Designing a nanobody against a Bacteroidales nucleotidyl transferase domain

A tyrosine sits on a helical face of this target, with leucine and valine side chains nearby and charged residues all around. The protein is a polymerase nucleotidyl transferase domain-containing protein from Bacteroidales, and the binder is a nanobody. All structures and binding effects here are model predictions, so experiments could show something different.

Target: MRRPDIIRKIAETMHHIAPTAKTVLYGSEARGEARPDSDIDLLILLEDSEQPFEERELEIVRQLYKVELDSGVIISPHIVLRCLWEKVSTPFSINIQKEGITL

Starting nanobody: EVQLVESGGGLVQAGGSLRLSCAASGSISSTAFVGWYRQAPGKQRVVVASIKGDGRTKYSNSVKGRFTISRDNAKNTVYLQMNSLKPEDTAVYYCWLQEGKDGEYWGQGTQVTVSS

Folding the sequences together gives this model.
């Protein structure tokens, strides 16, 4: 992990706005290979809710964009329902299981 | 304070197209996060499309492939191109804008009606 201050701020933001969500860091930052201008890649798993998924997704994107603007680093969230994520086994999902860091 | 005014709504037959515009009264910051919501009769207001300052876009599943959001910062205007319109797209469409850490602004809405 090359940029722990930004990662800490992301974790704090997610715990505040979506305390039941699971946030997993992956990609170059999780591998310890990030450059200063590398994106921060996040998998965000949401629990089911009566609130529409797209509204919940947008709120997360809006709040993480504030962190992105403060830090100068692009934050790339991939937001899905946990129940749907658990049904897939792709090279992508397998790689996250191996290298992902839960925040 | 920023005021947002939507235009371009109207009545159109299914399969048709409309282009909505959202004009801002002041400058839209190059970092502003801007988007479109819609509210169908008797339903909650829901997000349709959004665009970040660097041009990254996001669409609801119901409109993906049919709608395109864009922005022209020089004209302080955000657009929603709506193609292949369906009766279920009938709604009041609202522009919204998030300016940095503060400032959140909403337009008054423009009606889109799609007849079968």
């Amino acid at each position: 992990m090359r940029r722990p201050d930004i990662i800490r701020k992301i974790a704090e933001t997610m715990h505040h706005i979506a305390p039941t969500a699971k946030t997993v860091l992956y990609g170059s930052e999780a591998r310890g290979e990030a450059r200063p201008d590398s994106d921060i890649d996040l998998l965000i798993l949401l629990e089911d809710s009566e609130q529409p998924f797209e509204e919940r997704e947008l709120e997360i994107v809006r709040q993480l964009y504030k962190v992105e603007l403060d830090s100068g680093v692009i934050i790339s969230p991939h937001i899905v329902l946990r129940c749907l994520w658990e049904k897939v086994s792709t090279p992508f999902s397998i790689n996250i299981q191996k290298e992902g860091i839960t925040l | 304070e920023v005021q947002l005014v939507e235009s371009g709504g109207g009545l159109v037959q299914a399969g048709g197209s409309l282009r909505l515009s959202c004009a801002a009264s002041g400058s839209i910051s190059s970092t502003a996060f801007v988007g479109w919501y819609r509210q169908a009769p008797g339903k909650q207001r829901v997000v349709v499309a959004s665009i970040k300052g660097d041009g990254r876009t996001k669409y609801s599943n119901s409109v993906k492939g049919r709608f395109t959001i864009s922005r022209d910062n020089a004209k302080n205007t955000v657009y929603l191109q709506m193609n292949s319109l369906k009766p279920e797209d009938t709604a009041v469409y609202y522009c919204w804008l998030q300016e940095g850490k503060d400032g959140e602004y909403w337009g008054q809405g423009t009606q889109v009606t799609v007849s079968s």

Numbering is sequential along each chain, with no antibody scheme applied. The tyrosine is the target's Y65. At the start, the nanobody's F33 rests against it and against the target's L58, V61 and R62, while charged residues in CDR2 and CDR3 form salt bridges on either side. Each variant is built on the baseline, the best design so far, and compared with it.

1. T31W/F33M, both in CDR1, is predicted to be neutral, so the baseline stays. Tryptophan keeps threonine's backbone hydrogen bond to the target's Y65 and its contact with L69. Methionine still reaches the target's R62 and Y65 but gives up L58 and V61, suggesting that the full reach of the phenyl ring is not essential.

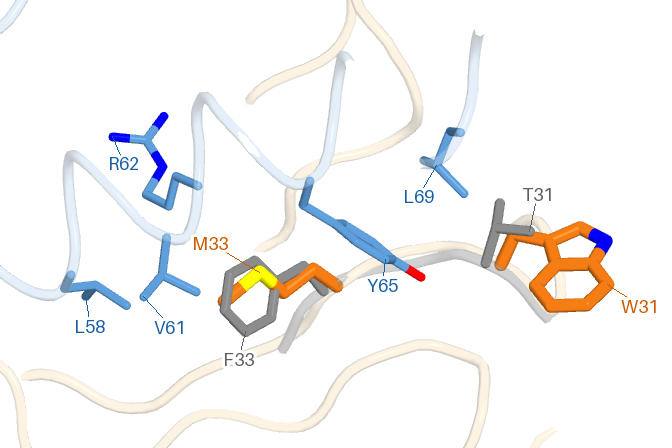
F33M and T31W beside the target's L58, V61, R62, Y65 and L69, with old side chains gray, new ones orange and target residues blue. Here and below, any dashes link polar atoms that lie close in one sampled model; the text counts only contacts that most of the models share.

2. The CDR2 pair K52N/G53N is predicted to be strongly deleterious. In the baseline, K52 lies against the target's Y65 and the G53 backbone hydrogen-bonds to it. The variant has no reliable binding pose. Shortening the lysine may remove support for the ring, or the loop may need glycine's flexibility.

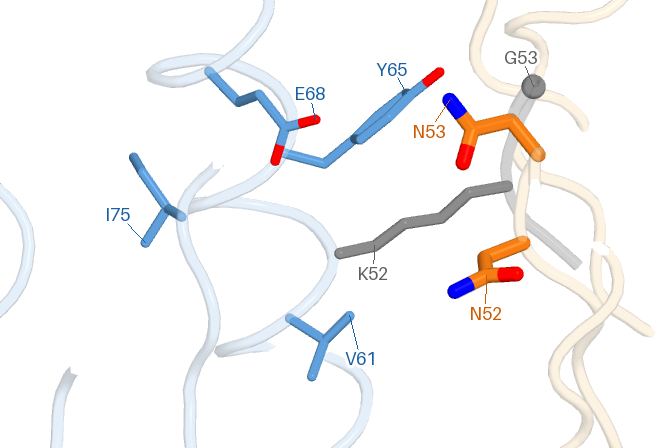
K52N and G53N, shown with the target's V61, Y65, E68 and I75.

3. For K58L/E99L, the predicted effect is neutral, and neither is kept. In CDR2, position 58 trades a salt bridge with the target's E57 for packing against E57 and L58, so nonpolar contact can apparently stand in for the charge pair. Position 99, in CDR3, makes no lasting contact as either residue.

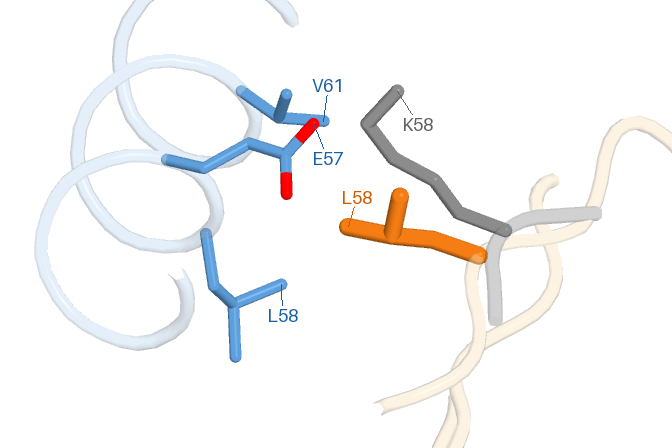
K58L next to the target's E57, L58 and V61.

4. F33V/K58R/K101Y is predicted to be strongly deleterious. It alters the ring beside the target's Y65 and the lysines paired with the target's E57 and, from CDR3, D70. Valine is smaller, arginine keeps the charge and tyrosine drops it. With no dependable model of the complex, the loss cannot be assigned to any one of them.

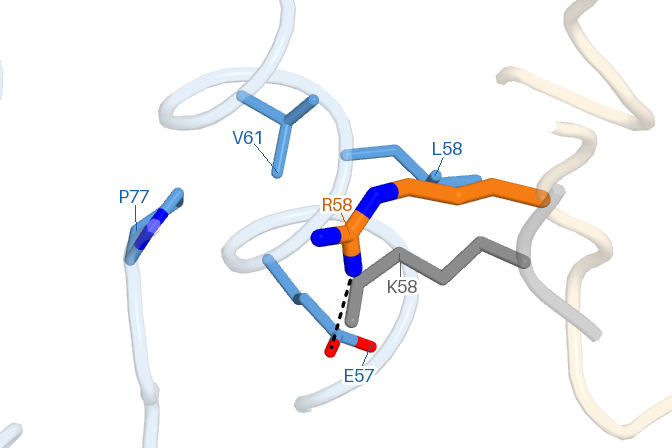
K58R among the target's E57, L58, V61 and P77.

5. With F33Q/G53R/G100T, the prediction is strongly deleterious, and the nanobody finds no clear placement. Glutamine puts a polar amide where phenylalanine covered the target's L58, V61 and Y65. Two loop glycines also gain side chains, one bonded to the target's Y65 and one grazing K66 and L69, so crowding is another possible cause.

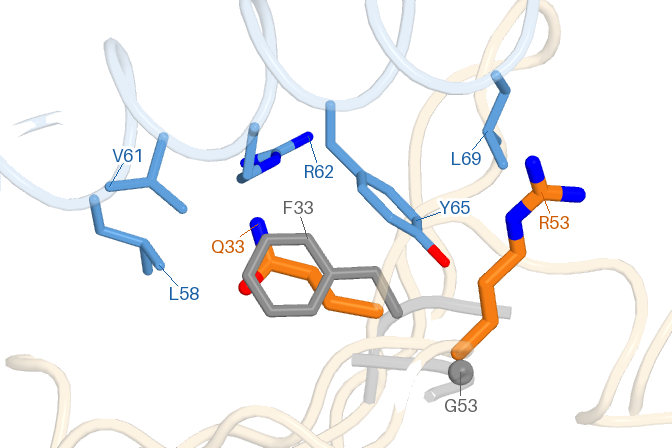
F33Q and G53R laid onto the baseline pose, with the target's L58, V61, R62, Y65 and L69.

6. S50K/K52N, in CDR2, is also predicted to be strongly deleterious, with no trustworthy pose. The small S50 only brushes the target's L58, and a long, charged lysine may not fit there. K52N has now appeared in two poor variants, which hints that lysine's contact with the target's Y65 matters, though it is never changed alone.

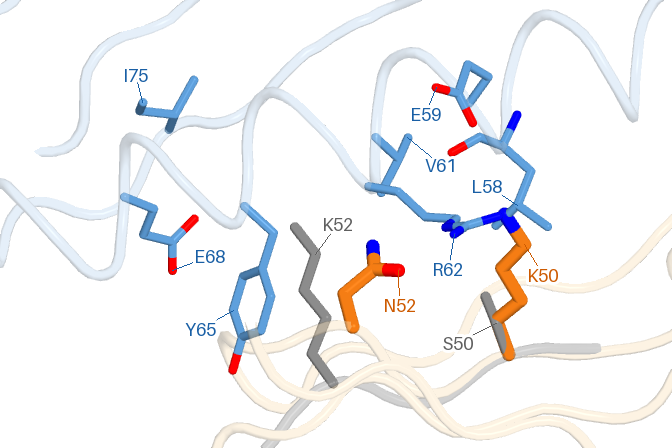
K52N and S50K superimposed on the baseline pose, near the target's L58, V61, Y65 and E68.

7. D54E/K58L/K101R comes out as deleterious in the prediction, and its pose is uncertain. K58L was tolerated in variant 3, and arginine preserves the charge that paired with the target's D70. Lengthening the nanobody's D54 in CDR2 could worsen repulsion from the target's nearby E68, but that is only an inference.

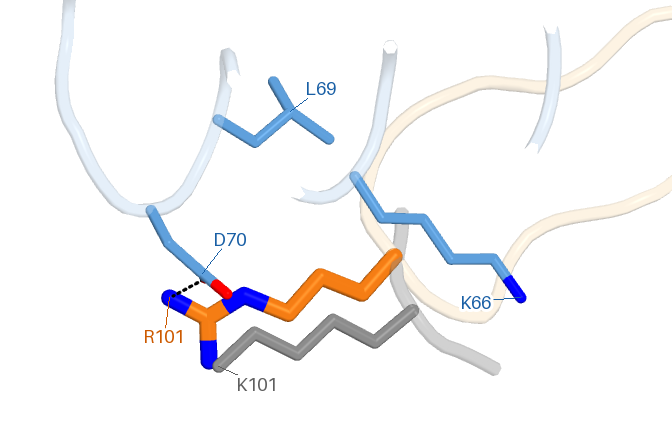
K101R alongside the target's K66, L69 and D70.

8. K58R/G100R is predicted to be beneficial and becomes the baseline. The nanobody's R58 keeps the salt bridge to the target's E57 and adds contact with V61. Where glycine hardly touched, R100 lies against the target's L69, hydrogen-bonds to its backbone and pairs with D70, which the nanobody's K101 releases. Arginine's long chain and charged tip plausibly suit these spots, where acidic and nonpolar residues adjoin.

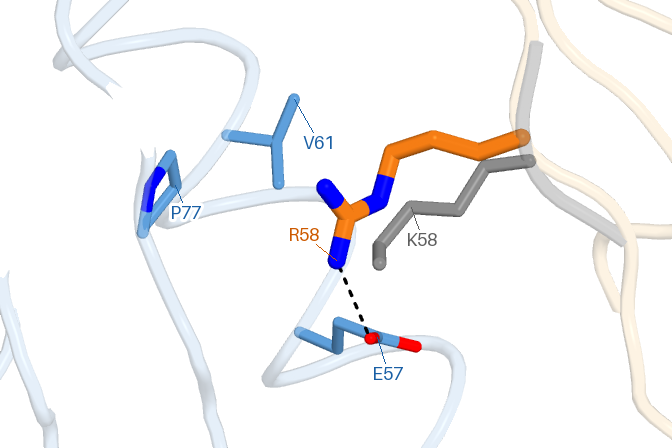
K58R with the target's E57, V61 and P77.

9. Next, T31K/Q98I/K101Y is predicted to be beneficial, and all three carry forward. K31 keeps threonine's contacts. In CDR3, I98 swaps a hydrogen bond to the target's R62 for packing on R62 and K66, and Y101 lies across the target's K66, V67 and D70, where lysine had no stable contact left. The nanobody's E104 also gains a salt bridge to K66. Covering the carbon stems of these charged side chains may explain the gain.

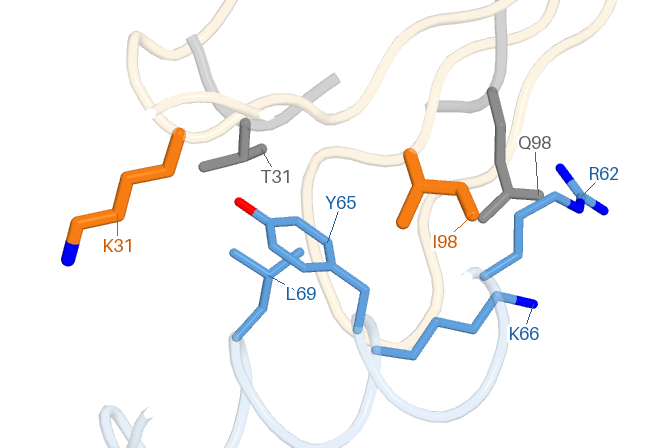
Q98I and T31K facing the target's R62, Y65, K66 and L69.

10. The prediction for F33R/E99N/Y101F is strongly deleterious, and no convincing complex emerges. Arginine brings a positive charge to a position touching the target's V61, R62 and Y65, where R62 could repel it. The variant also strips the hydroxyl from the nanobody's Y101 and changes E99, which only skims the target's L69.

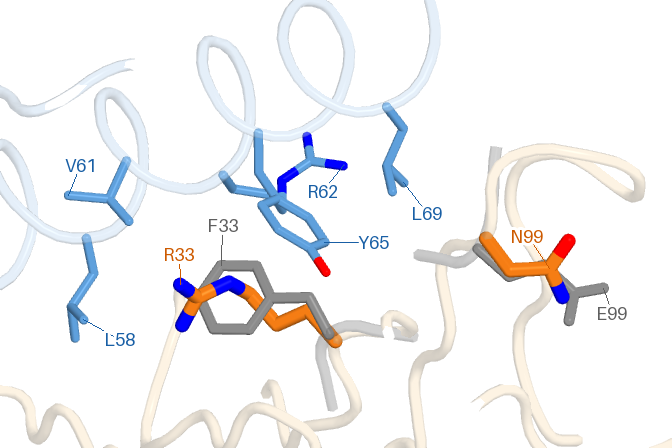
F33R and E99N near the target's L58, V61, R62, Y65 and L69.

11. K31I/R58Q/R100G is predicted to be strongly deleterious, leaving the pose unresolved. It removes three positive charges from the nanobody, including the partner of the target's E57. K31 bonds to the target's Y65 through its backbone, and R100 now only grazes K66 and L69, so the contacts give an incomplete account of the drop.

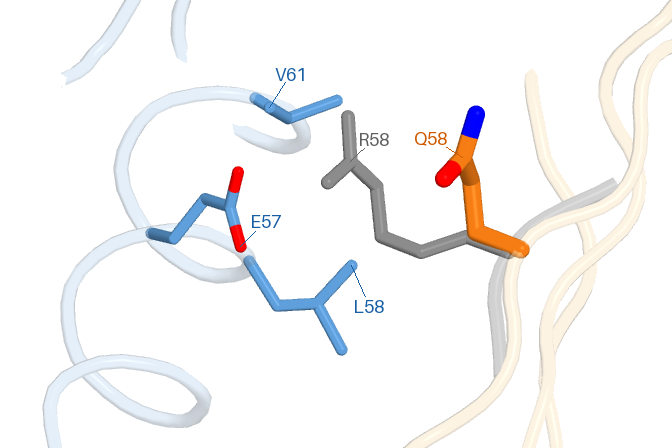
R58Q placed on the baseline pose, beside the target's E57, L58 and V61.

12. R58I/R100F is neutral in the prediction and is not adopted. Isoleucine gives up the salt bridge but nestles against the target's E57, L58 and V61, much as leucine did against the first two. Phenylalanine at 100 only brushes the target's L69. Neither arginine's charge seems indispensable when bulky nonpolar residues take their places.

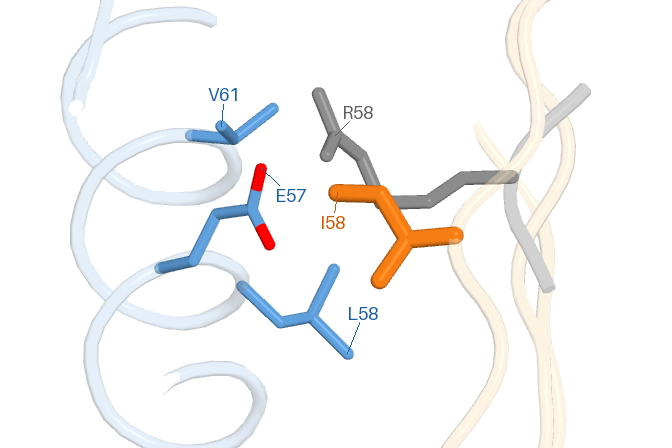
R58I with the target's E57, L58 and V61.

13. K31N/F33G/I98L is predicted to be strongly deleterious, and the binding mode is no longer well defined. Glycine removes the whole side chain that met the target's V61, R62 and Y65, probably leaving a gap. Leucine also reshapes the contact with the target's R62 and K66, and asparagine shortens the residue beside L69.

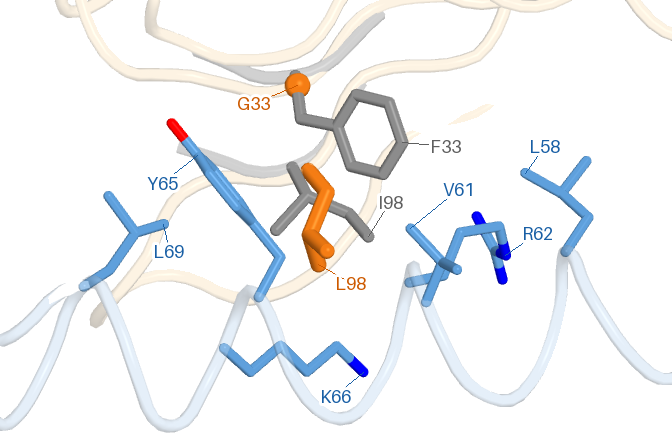
I98L and F33G overlaid on the baseline pose, with the target's R62, Y65, K66 and neighbors.

14. F33V/V34G/G103D is predicted to be strongly beneficial, making it the baseline. V33 leaves the target's V61 and R62 and sits against Y65 and L69. The framework's Y37 moves from the target's L58 to hydrogen bonds with E59 and R62, while the nanobody's K31 loses its bond to Y65. Positions 34 in CDR1 and 103 in CDR3 make no steady target contact before or after, but may help the nanobody reseat. F33V, K58R and K101Y, which fared badly in variant 4, are now all present, so context evidently matters.

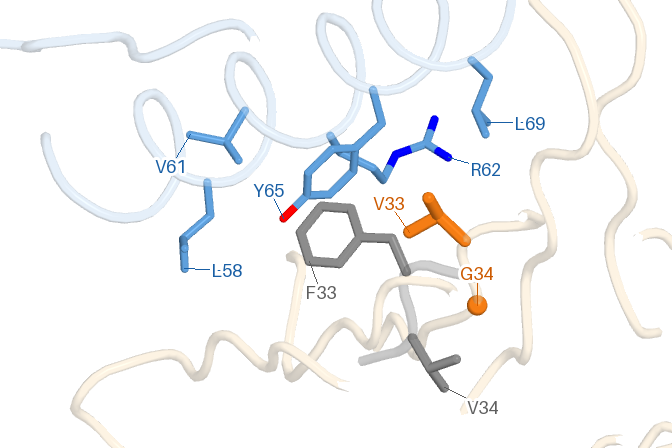
F33V and V34G, shown with the target's L58, V61, R62, Y65 and L69.

15. In CDR3, I98S/R100Y is predicted to be strongly deleterious. Isoleucine spanned the target's R62, K66 and L69, whereas serine reaches only K66. Position 100 stays peripheral with either residue, and the nanobody's S50 loses a hydrogen bond to the target's Y65. Reduced packing at 98 is the likelier cause.

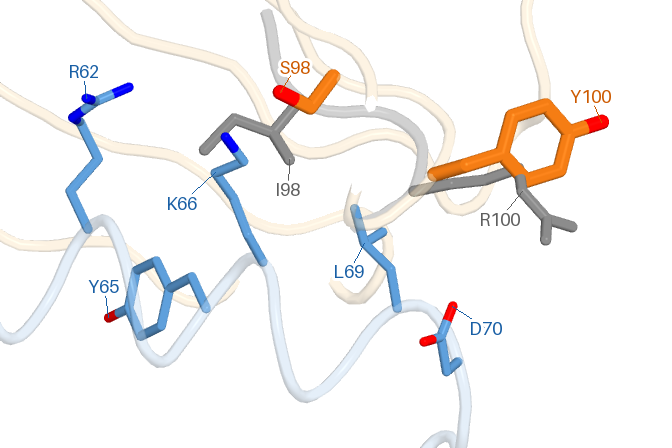
I98S and R100Y near the target's R62, Y65, K66, L69 and D70.

16. A strongly deleterious effect is predicted for S50G/I98N/E99A, which yields no credible pose. Glycine removes the hydroxyl that bonded to the target's Y65, and asparagine puts a polar group where isoleucine packed on R62, K66 and L69. Either seems more consequential than trimming the nanobody's barely engaged E99.

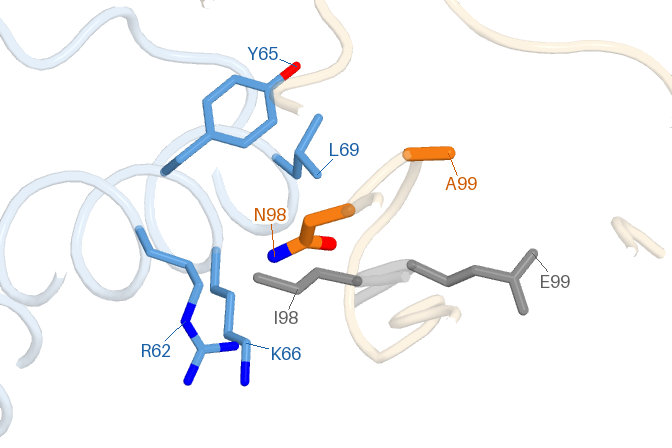
I98N and E99A beside the target's R62, Y65, K66 and L69.

17. R58P/Y59D, in CDR2, is predicted to be strongly deleterious, with no settled pose. The nanobody's R58 now rests on the target's L58 and V61, and proline could both shrink that contact and distort the strand. Aspartate replaces a ring that lightly touched the target's E54 and L58, possibly adding repulsion from E54.

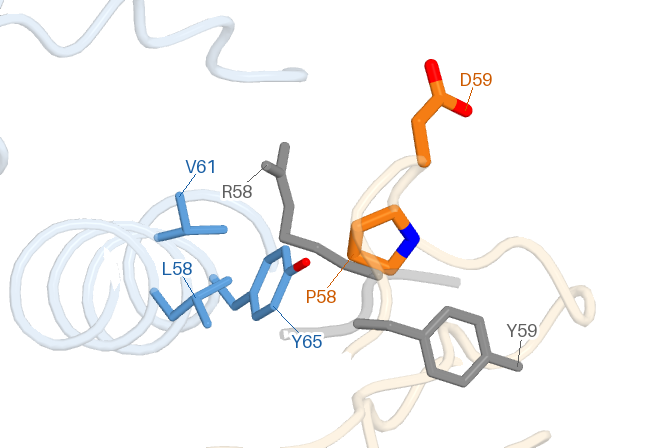
R58P and Y59D mapped onto the baseline pose, with the target's L58, V61 and Y65.

18. I98Q/E104M is predicted to be strongly deleterious, and the complex cannot be placed with confidence. Position 98 reverts to its original polar residue, and methionine cannot form the salt bridges that the nanobody's E104 made with the target's R62 and K66. Both changes bear on the same basic pair, which probably benefits from nonpolar cover and a countercharge together.

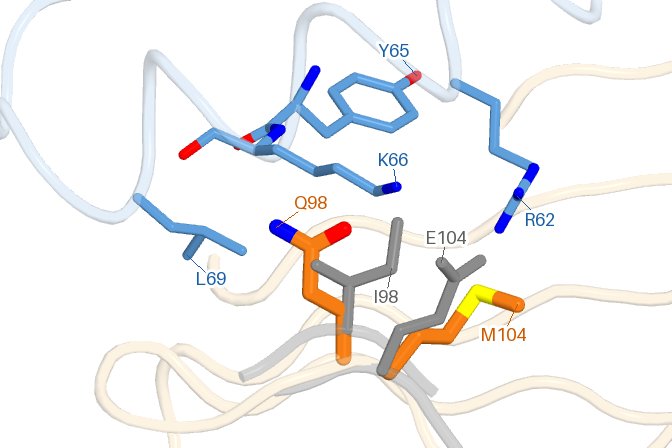
I98Q and E104M set on the baseline pose, near the target's R62, Y65, K66 and L69.

19. For K31M/S50Y/I98Y, the predicted result is strongly deleterious. Y50 loses serine's hydrogen bond to the target's Y65 and only skims V61 and R62. Y98 gains contact and a hydrogen bond with the target's D70 but leaves R62, and M31 loses lysine's faint touch on L69. The nanobody's K52 also parts from the target's E68, suggesting that the larger rings disturb the fit.

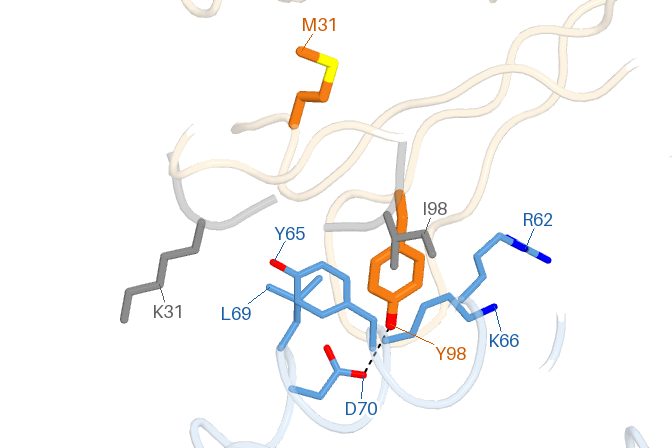
I98Y and K31M with the target's R62, Y65, K66, L69 and D70.

The best design is variant 14, which carries T31K/F33V/V34G/K58R/Q98I/G100R/K101Y/G103D. It is predicted to bind far better than the starting nanobody, and its modelled interface is confident.

Final nanobody: EVQLVESGGGLVQAGGSLRLSCAASGSISSKAVGGWYRQAPGKQRVVVASIKGDGRTRYSNSVKGRFTISRDNAKNTVYLQMNSLKPEDTAVYYCWLIERYDDEYWGQGTQVTVSS

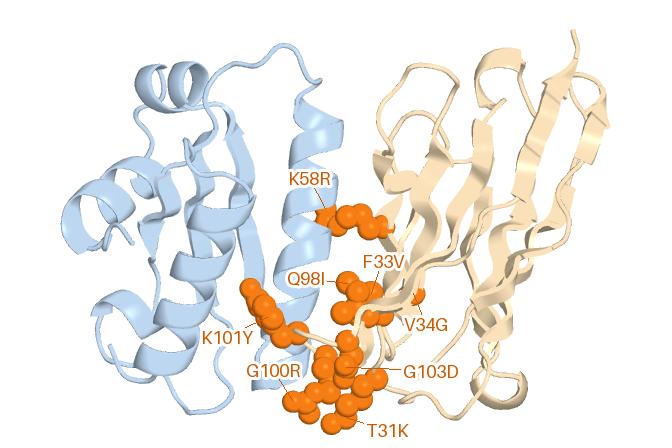
The whole final complex, with the target pale blue, the nanobody pale orange and side chains that differ from the start as orange spheres.

So what does this target want? The predictions favor a close fit around its Y65, supplied by a compact nonpolar residue at nanobody position 33, a small hydrogen-bonding serine at 50, and a lysine at 52 that also pairs with the target's E68. In CDR3, they favor isoleucine at 98 across the target's R62, K66 and L69, and an acid at 104 to meet R62 and K66. Tyrosine at 101 covers the target's K9, K66, V67 and D70 and hydrogen-bonds to T13.

Nanobody position 58 appears to need enough carbon to reach the target's L58 and V61, with charge optional. The framework contributes too: Y37 bonds to the target's E59 and R62, V47 packs on L58 and R62, and N61 bonds to E54.

The predictions disfavor variants with glycine or a polar residue at nanobody position 33, bulk at 50 or 53, asparagine at 52, proline at 58, a replacement for isoleucine at 98, or no acid at 104. Every substitution came with others, so these preferences are inferences, best applied with the neighboring residues in mind.